# Side-chain swaps in a minibinder against a DUF4429 domain-containing protein

The site on this DUF4429 domain-containing protein from Bacillales mixes aromatic rings with charged side chains and backbone groups, spread over loops, helices and strands. A binder has to cover the greasy surfaces while giving hydrogen-bond or charge partners to the polar groups it shields from water.

Target sequence, which may be one domain of the protein: MKTFSFKLYGGYKVNLDKKELTIDYQGEKWWFITRSKPRTKTIAFDDIVQVDYKESGMTFGYIRLITKENAGYPSSTYVARNDENAFMVEKDEITQLNEVLDLLKKRCNTIEFKHLKA

Starting minibinder, 88 residues: QPEEDLTAPGLRRALRAMIASLRETLAEVRAAEARGGSPSLERMRRLMQALIARGKIVLANGTPEEILRFLSIADTAVHVVRRDLAAR

This is the structural model for those sequences.
């Protein structure tokens, strides 16, 4: 099991196990106001049909795990921000982004990895 | 919800919510300016004002693709400005 942390929007913890990936979104609070609630999503590697990713630039970067459930929606920063199958990536997290992508390529070696610009 | 959110009516609802978020963020910047202005606060204010103006144009005339692109830019900007305000 490998664990990665991403800081945007209150934080994501991403765990890659032998058969599945778990995204633990920790929720965002701003002082006394909860801006978004925590959630956990587990995705079996066998359910992933494509991986969409973007480095941070004018808009934040992301990794978005495409399954049958979300395949009808093209990736962008806004779509990824609102997808349980995705997590947001900041510019200084490029090493962590690449490490997750490398592990995903090993676990999901027959699928497309689509590099997005937006 | 995801399918409805990506339809033209769903995207217009999201855009209205984003404009409200931009206005709220602008108010937060102005409150910080009242406590002591700076060039960085002035840039934040101008950015929020520009995005609100652009958001209204996109709401009136934008295609679904144009709305989605604006939402991506505005969502990023709101987060950056709020984070920078919290760090002050």
């Amino acid at each position: 099991m490998k664990t990665f942390s991403f800081k945007l929007y209150g934080g994501y913890k991403v765990n890659l196990d032998k058969k599945e990936l778990t995204i633990d979104y920790q929720g965002e609070k701003w002082w006394f106001i909860t801006r978004s609630k925590p959630r956990t999503k587990t995705i079996a590697f066998d359910d992933i049909v494509q991986v969409d990713y973007k480095e941070s630039g004018m808009t934040f970067g992301y990794i978005r795990l495409i399954t049958k459930e979300n395949a009808g929606y093209p990736s962008s920063t806004y779509v990824a921000r609102n997808d349980e199958n995705a997590f947001m990536v900041e510019k200084d997290e490029i090493t962590q982004l690449n490490e997750v992508l490398d592990l995903l390529k090993k676990r999901c070696n027959t699928i497309e990895f689509k590099h997005l610009k937006a | 919800q995801p399918e409805e959110d990506l339809t033209a009516p769903g995207l217009r609802r999201a855009l209205r919510a984003m404009i409200a978020s931009l206005r709220e963020t602008l108010a937060e910047v102005r409150a910080a300016e009242a406590r002591g202005g700076s060039p960085s606060l002035e840039r934040m204010r101008r950015l929020m004002q520009a995005l609100i103006a652009r958001g209204k144009i996109v709401l009136a005339n934008g295609t679904p693709e144009e709305i989605l692109r604006f939402l991506s830019i505005a969502d990023t900007a709101v987060h950056v400005v709020r984070r920078d305000l919290a760090a002050r």

All structures and binding effects here come from computer modelling, not from measurement.

At the start, the binder meets the target mainly through helix 3, from Leu71 to Arg83, while Glu3 and Leu6 of its N-terminal loop rest against target Tyr73. Each variant is built on the best design so far, called the reference, and is compared with it.

## R82E

R82E leaves the binder's predicted hold on the target about as it was. Binder Arg82, on helix 3, lies against target Trp30 and close to the like charge of target Arg35. Glutamate removes that pairing of positive charges and still touches the tryptophan. Since reversing the charge brings no clear gain, the apparent repulsion probably costs little. The starting design remains the reference.

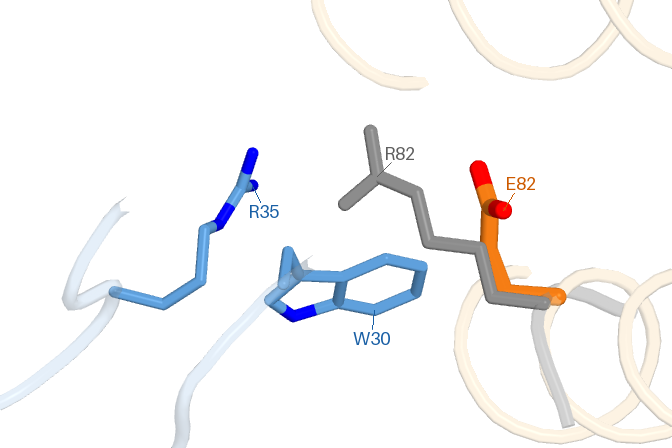
R82E beside target Trp30 and Arg35, with the old side chain in gray, the new one in orange and target residues in blue. Dashes in these pictures mark polar contacts in a single prediction; the text goes by what most predictions agree on, which may be fewer bonds.

## L71A/T76I/R82F

Here's what L71A/T76I/R82F does to this binder: it sharply lowers predicted affinity. In the reference, binder Leu71 leans on target Tyr78, binder Thr76 contacts target Thr59 and Phe60 and hydrogen-bonds to the latter's backbone, and binder Arg82 meets target Trp30.

The variant cannot be placed reliably on the target, so its contacts are unknown. Alanine offers less hydrophobic surface and isoleucine has no hydroxyl, both plausible costs, but none of the three swaps can be singled out. All are dropped.

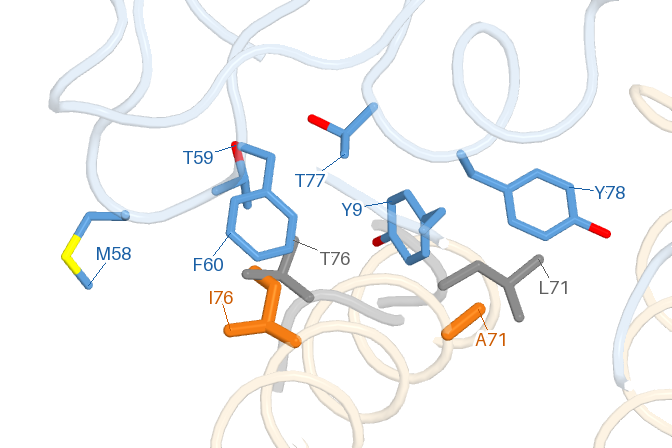
T76I and L71A, with target residues including Thr59, Phe60 and Tyr78.

## D75P

For binding to the target, D75P is predicted to be highly detrimental. Binder Asp75, within helix 3, hydrogen-bonds to target Tyr9 and forms a salt bridge with target Arg81. Proline can do neither, and it lacks the backbone NH that a regular helix needs. No dependable arrangement of the complex emerges, which could reflect lost polar contacts, a distorted helix or both. Aspartate stays.

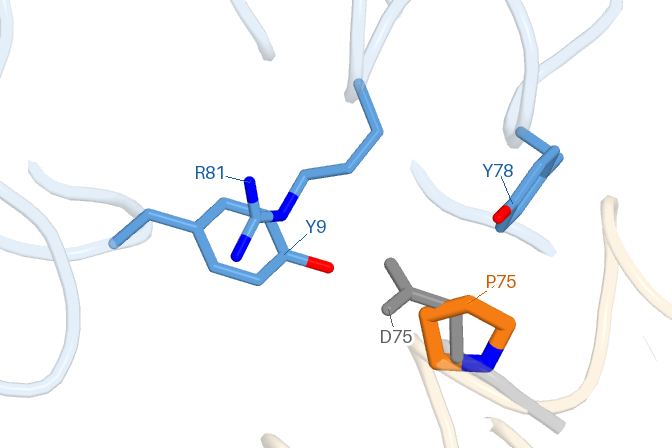
D75P laid onto the earlier design's pose, near target Tyr9, Tyr78 and Arg81.

## L71M/H79A/R82D

In our computational screen, L71M/H79A/R82D is predicted to weaken binding greatly. The ring of binder His79 normally sits against target Tyr9 and Phe60, while binder Leu71 and Arg82 touch target Tyr78 and Trp30, respectively. How the variant docks is uncertain. Removing the ring may leave an aromatic patch uncovered, though the flexible methionine or the short, acidic aspartate could also contribute. The reference is unchanged.

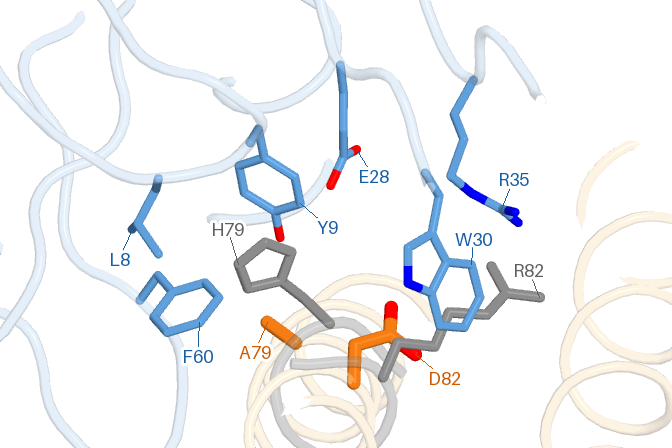
H79A and R82D laid onto the earlier design's pose, with target residues including Tyr9, Trp30, Arg35 and Phe60.

## S72T

S72T leaves the modelled hold on the target much looser than that of the reference. Binder Ser72, on helix 3, sits against target Thr77 and hydrogen-bonds to the backbone of target Tyr78. Threonine keeps the hydroxyl and adds only a methyl group, yet the variant has no trustworthy binding geometry. A likely reading is that the helix comes too close to the target here to admit a branched side chain. Serine is retained.

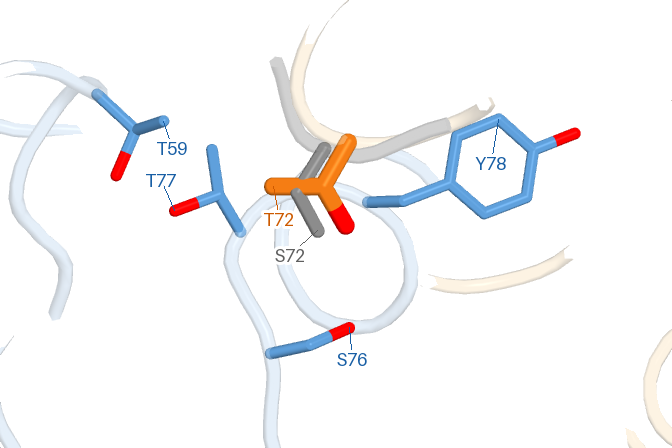
S72T near target Thr59, Ser76, Thr77 and Tyr78.

## L6Y

What L6Y does to this binder is raise its predicted affinity. In the binder's N-terminal loop, Leu6 touches only target Tyr73, whereas tyrosine also reaches target Tyr78 and Val79. Binder Gln1 gains contacts too, meeting target Asn82 and Asp83 and hydrogen-bonding to the backbone of that asparagine. The broad ring seems to span a hydrophobic patch that leucine only partly covers, which may help settle the loop. This variant becomes the reference.

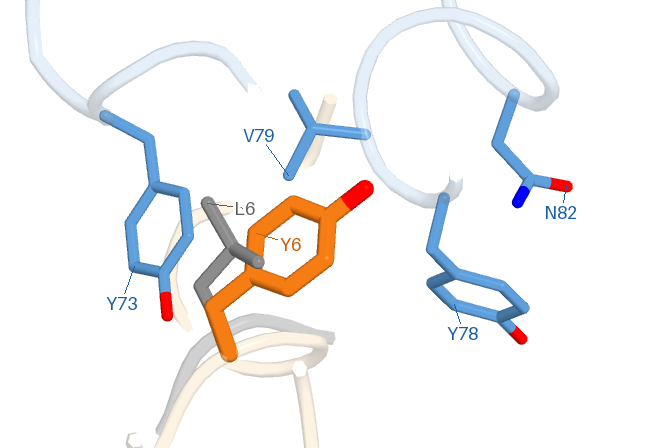
L6Y among target Tyr73, Tyr78, Val79 and Asn82.

## T76N

For computed binding, T76N is roughly neutral. At this helix 3 position, asparagine preserves threonine's contacts with target Thr59 and Phe60, including the backbone hydrogen bond, and adds a hydrogen bond to target Tyr9.

Elsewhere, binder Glu28 gains a salt bridge with target Arg35, but binder Gln1 loses its bond to the backbone of target Asn82, and binder Leu68 leaves target Val79. The gains and losses may offset each other. The swap is not carried forward.

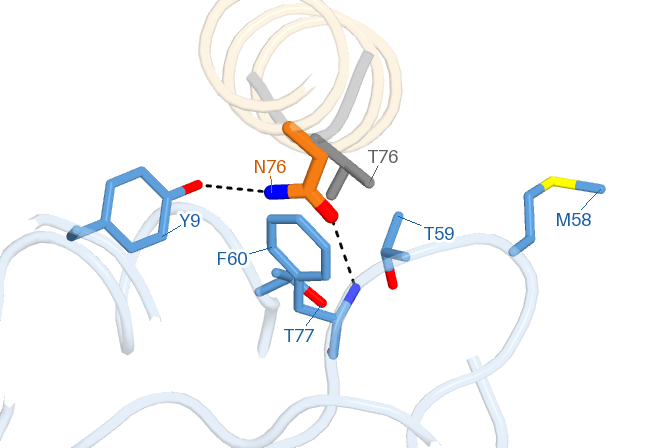
T76N with target Tyr9, Met58, Thr59, Phe60 and Thr77.

## Q1S

Our screen predicts that Q1S leaves binding essentially unchanged. Gln1, at the tip of the binder, touches target Asn82 and Asp83 and hydrogen-bonds to the target backbone at Val79 and Asn82. Serine makes no lasting contact. Chain ends are often mobile and well hydrated, so the glutamine's bonds may be worth little more than bonds to water. The reference keeps Gln1.

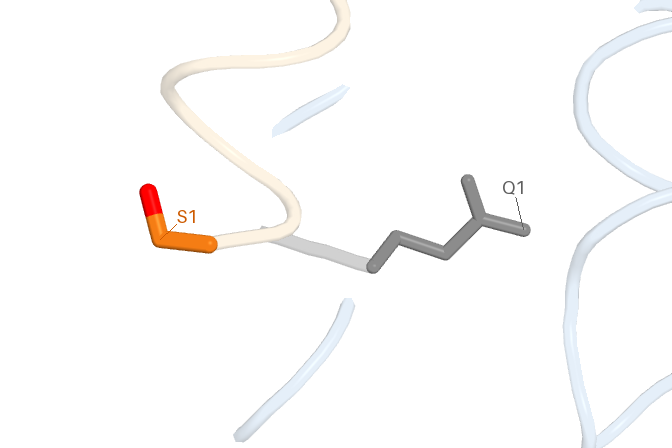
Q1S with the old binder laid onto the new pose and no target residue near enough to draw.

## Q1K

Q1K leaves the predicted grip on the target much the same as in the reference. Lysine is long and positively charged, but it finds no stable partner and gives up the glutamine's contacts with target Val79, Asn82 and Asp83. Together with Q1S, this suggests that the binder's first side chain contributes little. Lysine is not adopted.

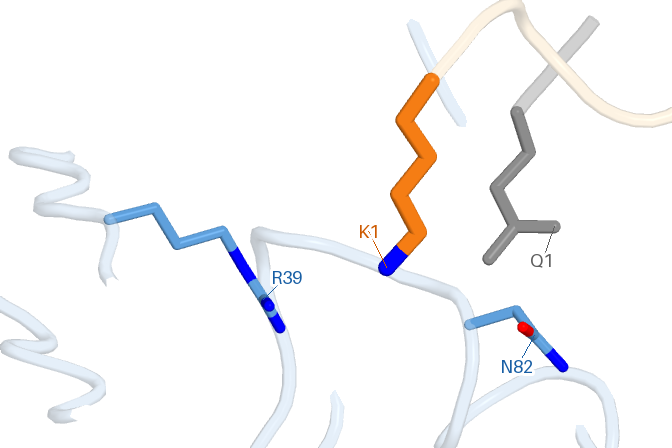
Q1K with the old binder laid onto the new pose, near target Arg39 and Asn82.

## E3K/A14Q/V80L

Here's the effect of E3K/A14Q/V80L: it raises computed affinity. Binder Glu3 has no persistent contact in the current reference, while Lys3 lies against target Tyr73 and hydrogen-bonds to it through the lysine's own backbone. On helix 1, binder Ala14 only grazes target Tyr78, whereas the longer Gln14 rests on it and forms a hydrogen bond. On helix 3, binder Leu80 maintains valine's contact with target Phe60.

Binder Gln1 also gains a backbone hydrogen bond to target Tyr73, and binder Leu68 meets target Pro74. Fuller engagement of the target's tyrosines is a plausible explanation, but the credit cannot be divided among the swaps. All three enter the reference.

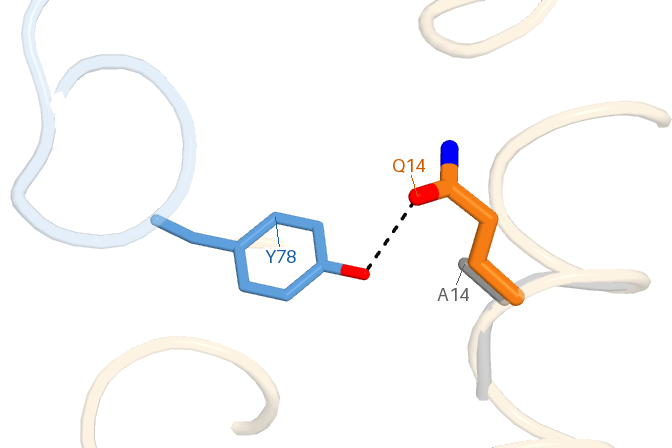
A14Q beside target Tyr78.

## P2T

For binding to the target, P2T is predicted to be beneficial. Both proline and threonine merely brush target Tyr73 from the binder's N-terminal loop, so direct contact does not explain the gain. The neighbours do change: binder Lys3 gains a hydrogen bond to the backbone of target Ala71, and binder Gln1 trades its bond to target Tyr73 for one to the backbone of target Val79. Removing proline's rigid ring may let the loop fit better. This variant is the new reference.

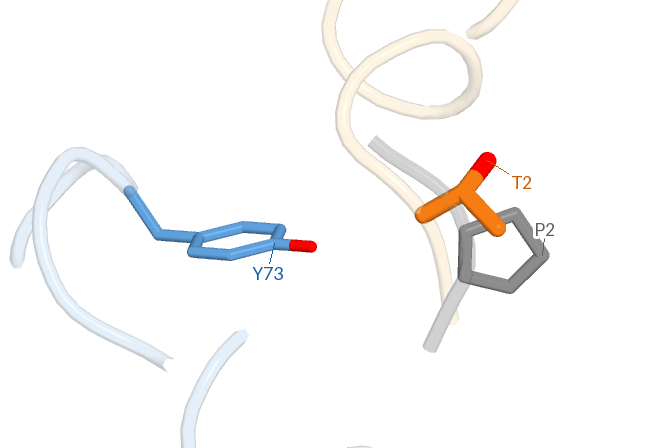
P2T next to target Tyr73.

## Q1I/T76S/H79L

In the screen, Q1I/T76S/H79L is predicted to weaken binding severely. Binder Ile1 still touches target Asn82 but lacks glutamine's hydrogen bonds. Binder Ser76 stays against target Phe60, yet loses threonine's bond to that backbone and its contact with target Thr59. Binder Leu79 meets target Tyr9 and Phe60 but, unlike histidine, misses target Leu8. The bond from binder Lys3 to target Ala71 also disappears.

The earlier tolerance at binder position 1 points toward the helix 3 swaps, although neither is tested alone. The set is discarded.

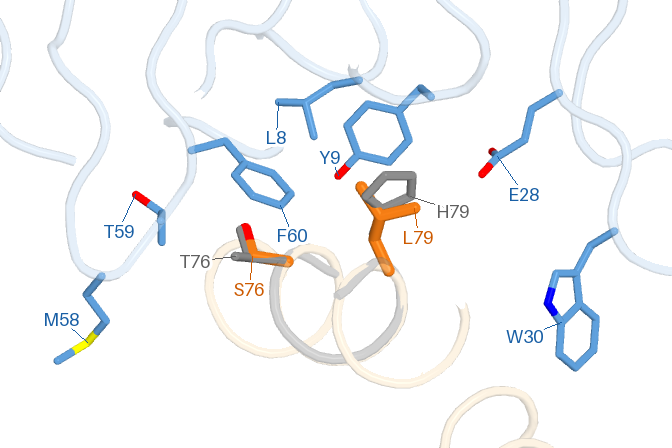
H79L and T76S, with target residues including Leu8, Tyr9, Thr59 and Phe60.

## H79Y

H79Y leaves the binder's modelled hold about where it was. Tyrosine covers target Leu8, Tyr9 and Phe60, as histidine does, and adds a hydrogen bond to the backbone of target Tyr9. The site apparently accepts either polar ring, and the extra bond may only repay the cost of taking the hydroxyl out of water. His79 stays in the reference.

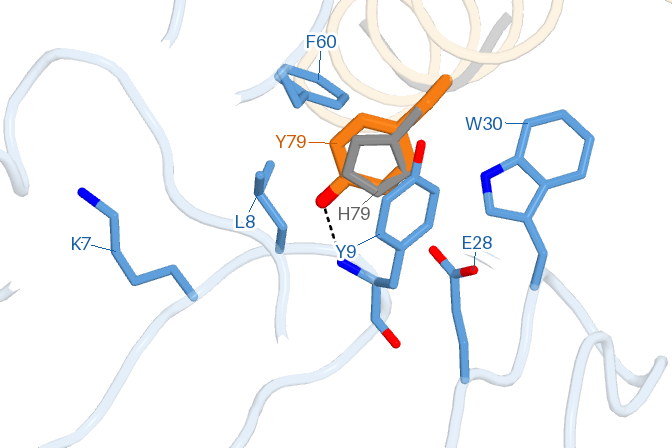
H79Y, with target residues including Leu8, Tyr9 and Phe60.

## R83E

What R83E does to this binder is lower its expected affinity by a wide margin. Binder Arg83, on helix 3, forms a salt bridge with target Glu90. Glutamate instead puts a negative charge beside that carboxylate, and the switch from attraction to repulsion probably explains the loss. The same reversal at binder position 82, which has no salt bridge to lose, makes little difference. Arginine is kept.

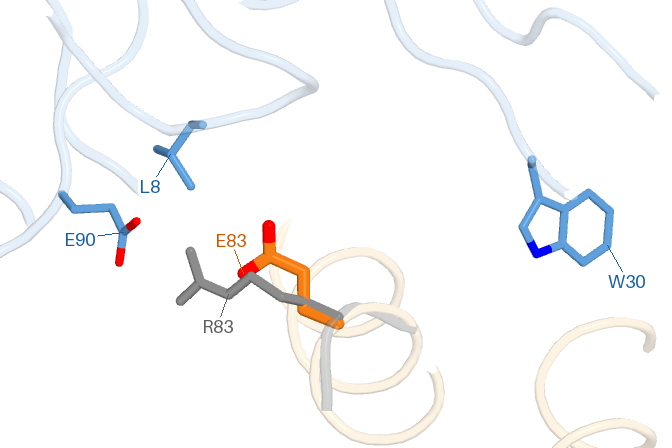
R83E near target Leu8, Trp30 and Glu90.

## Y6W

For predicted binding, Y6W is detrimental. In the current reference, binder Tyr6 contacts target Tyr73, Pro74 and Val79, and tryptophan extends this to target Tyr78 and Asn82. However, binder Gln1 loses its hydrogen bond to target Val79, and binder Lys3 loses those to target Ala71 and Tyr73. The bulkier ring seems to reach more surface at the expense of the surrounding loop's fit. Tyrosine remains.

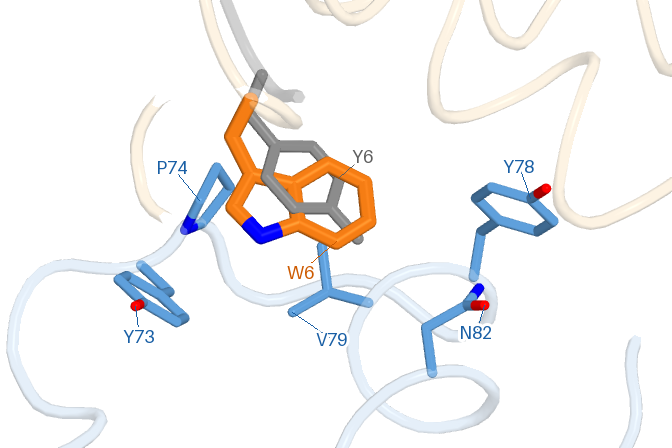
Y6W among target Tyr73, Pro74, Tyr78, Val79 and Asn82.

## D75F

Our screen predicts that D75F weakens binding greatly. Phenylalanine touches the same target residues as binder Asp75, namely Tyr9, Tyr78 and Arg81, but forms neither the hydrogen bond nor the salt bridge. The binder's N-terminal loop also sheds contacts, although binder Ser72 gains one with target Thr77. Phenylalanine suits a helix far better than proline, so the large loss with both suggests that the carboxylate itself matters. The swap is dropped.

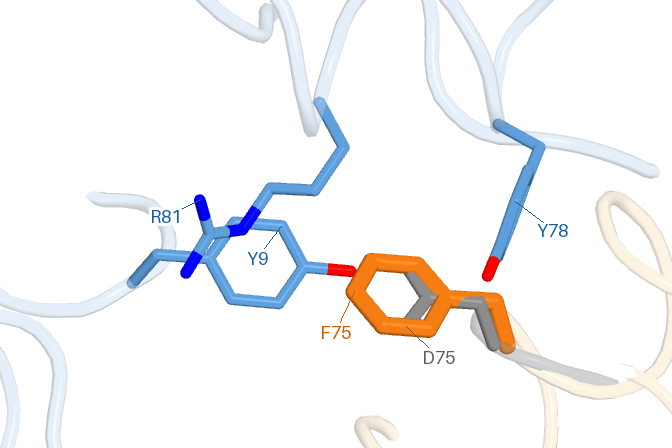
D75F beside target Tyr9, Tyr78 and Arg81.

## H79F

H79F leaves the computed hold on the target looser than that of the reference. Phenylalanine lies against target Leu8, Tyr9 and Phe60, as histidine does. Binder Ala86 gains contact with target Trp30, while the binder's N-terminal loop loses some of its contacts, at target Ala71, Tyr73 and Pro74. Because tyrosine is tolerated and differs only by a hydroxyl, a polar group on this ring appears useful. Histidine is retained.

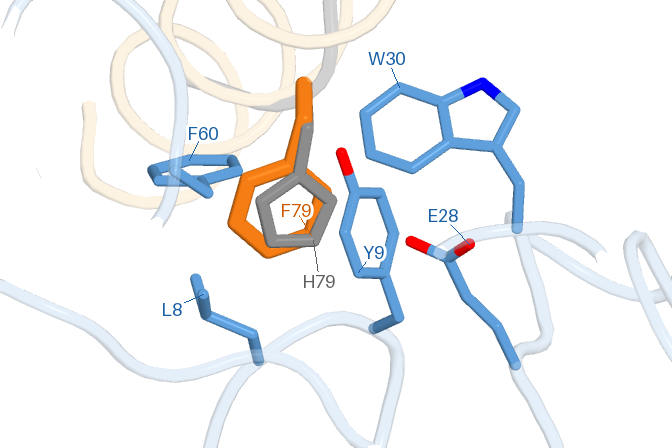
H79F with target Leu8, Tyr9, Glu28, Trp30 and Phe60.

## The best design: P2T/E3K/L6Y/A14Q/V80L

The reference established with P2T is the best of the series, and it is predicted to bind far better than the start, with a confidently modelled interface.

Final sequence: QTKEDYTAPGLRRQLRAMIASLRETLAEVRAAEARGGSPSLERMRRLMQALIARGKIVLANGTPEEILRFLSIADTAVHLVRRDLAAR

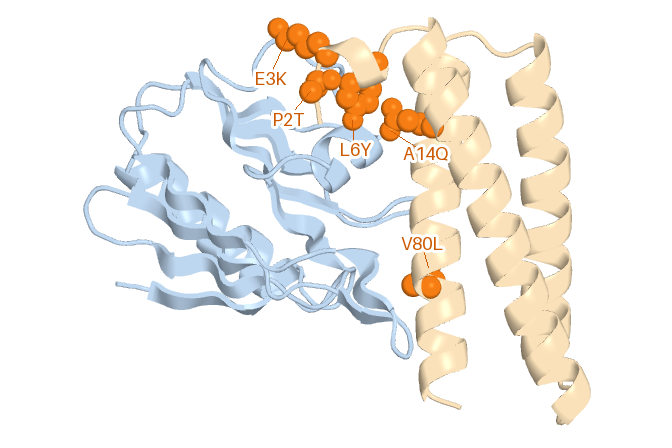
The whole final complex, with the target in pale blue, the binder in pale orange and side chains that differ from the start as orange spheres.

## What this target wants from a binder

The predictions favor a binder whose helix 3 matches the target's polar groups: Asp75 facing target Tyr9 and Arg81, Arg83 facing target Glu90, and a small Ser72 against the backbone of target Tyr78. Binder position 76 accepts threonine or asparagine, both of which bond to the backbone of target Phe60. Binder position 79 does best with a polar ring, histidine or tyrosine. Leucines at binder positions 71 and 80 cover target Tyr78 and Phe60, though their separate contributions are untested.

In the binder's N-terminal loop, the predictions favor tyrosine over leucine or tryptophan at position 6, and threonine over proline at position 2. Binder Lys3, Gln14 and Leu80 are favored as a set. Binder positions 1 and 82 tolerate the single swaps tried.

On helix 3, the computed results argue against branching at 72, losing the carboxylate at 75, a purely hydrophobic side chain at 79 and a negative charge at 83. Added bulk appears to pay only where it preserves the surrounding hydrogen bonds and charge pairs.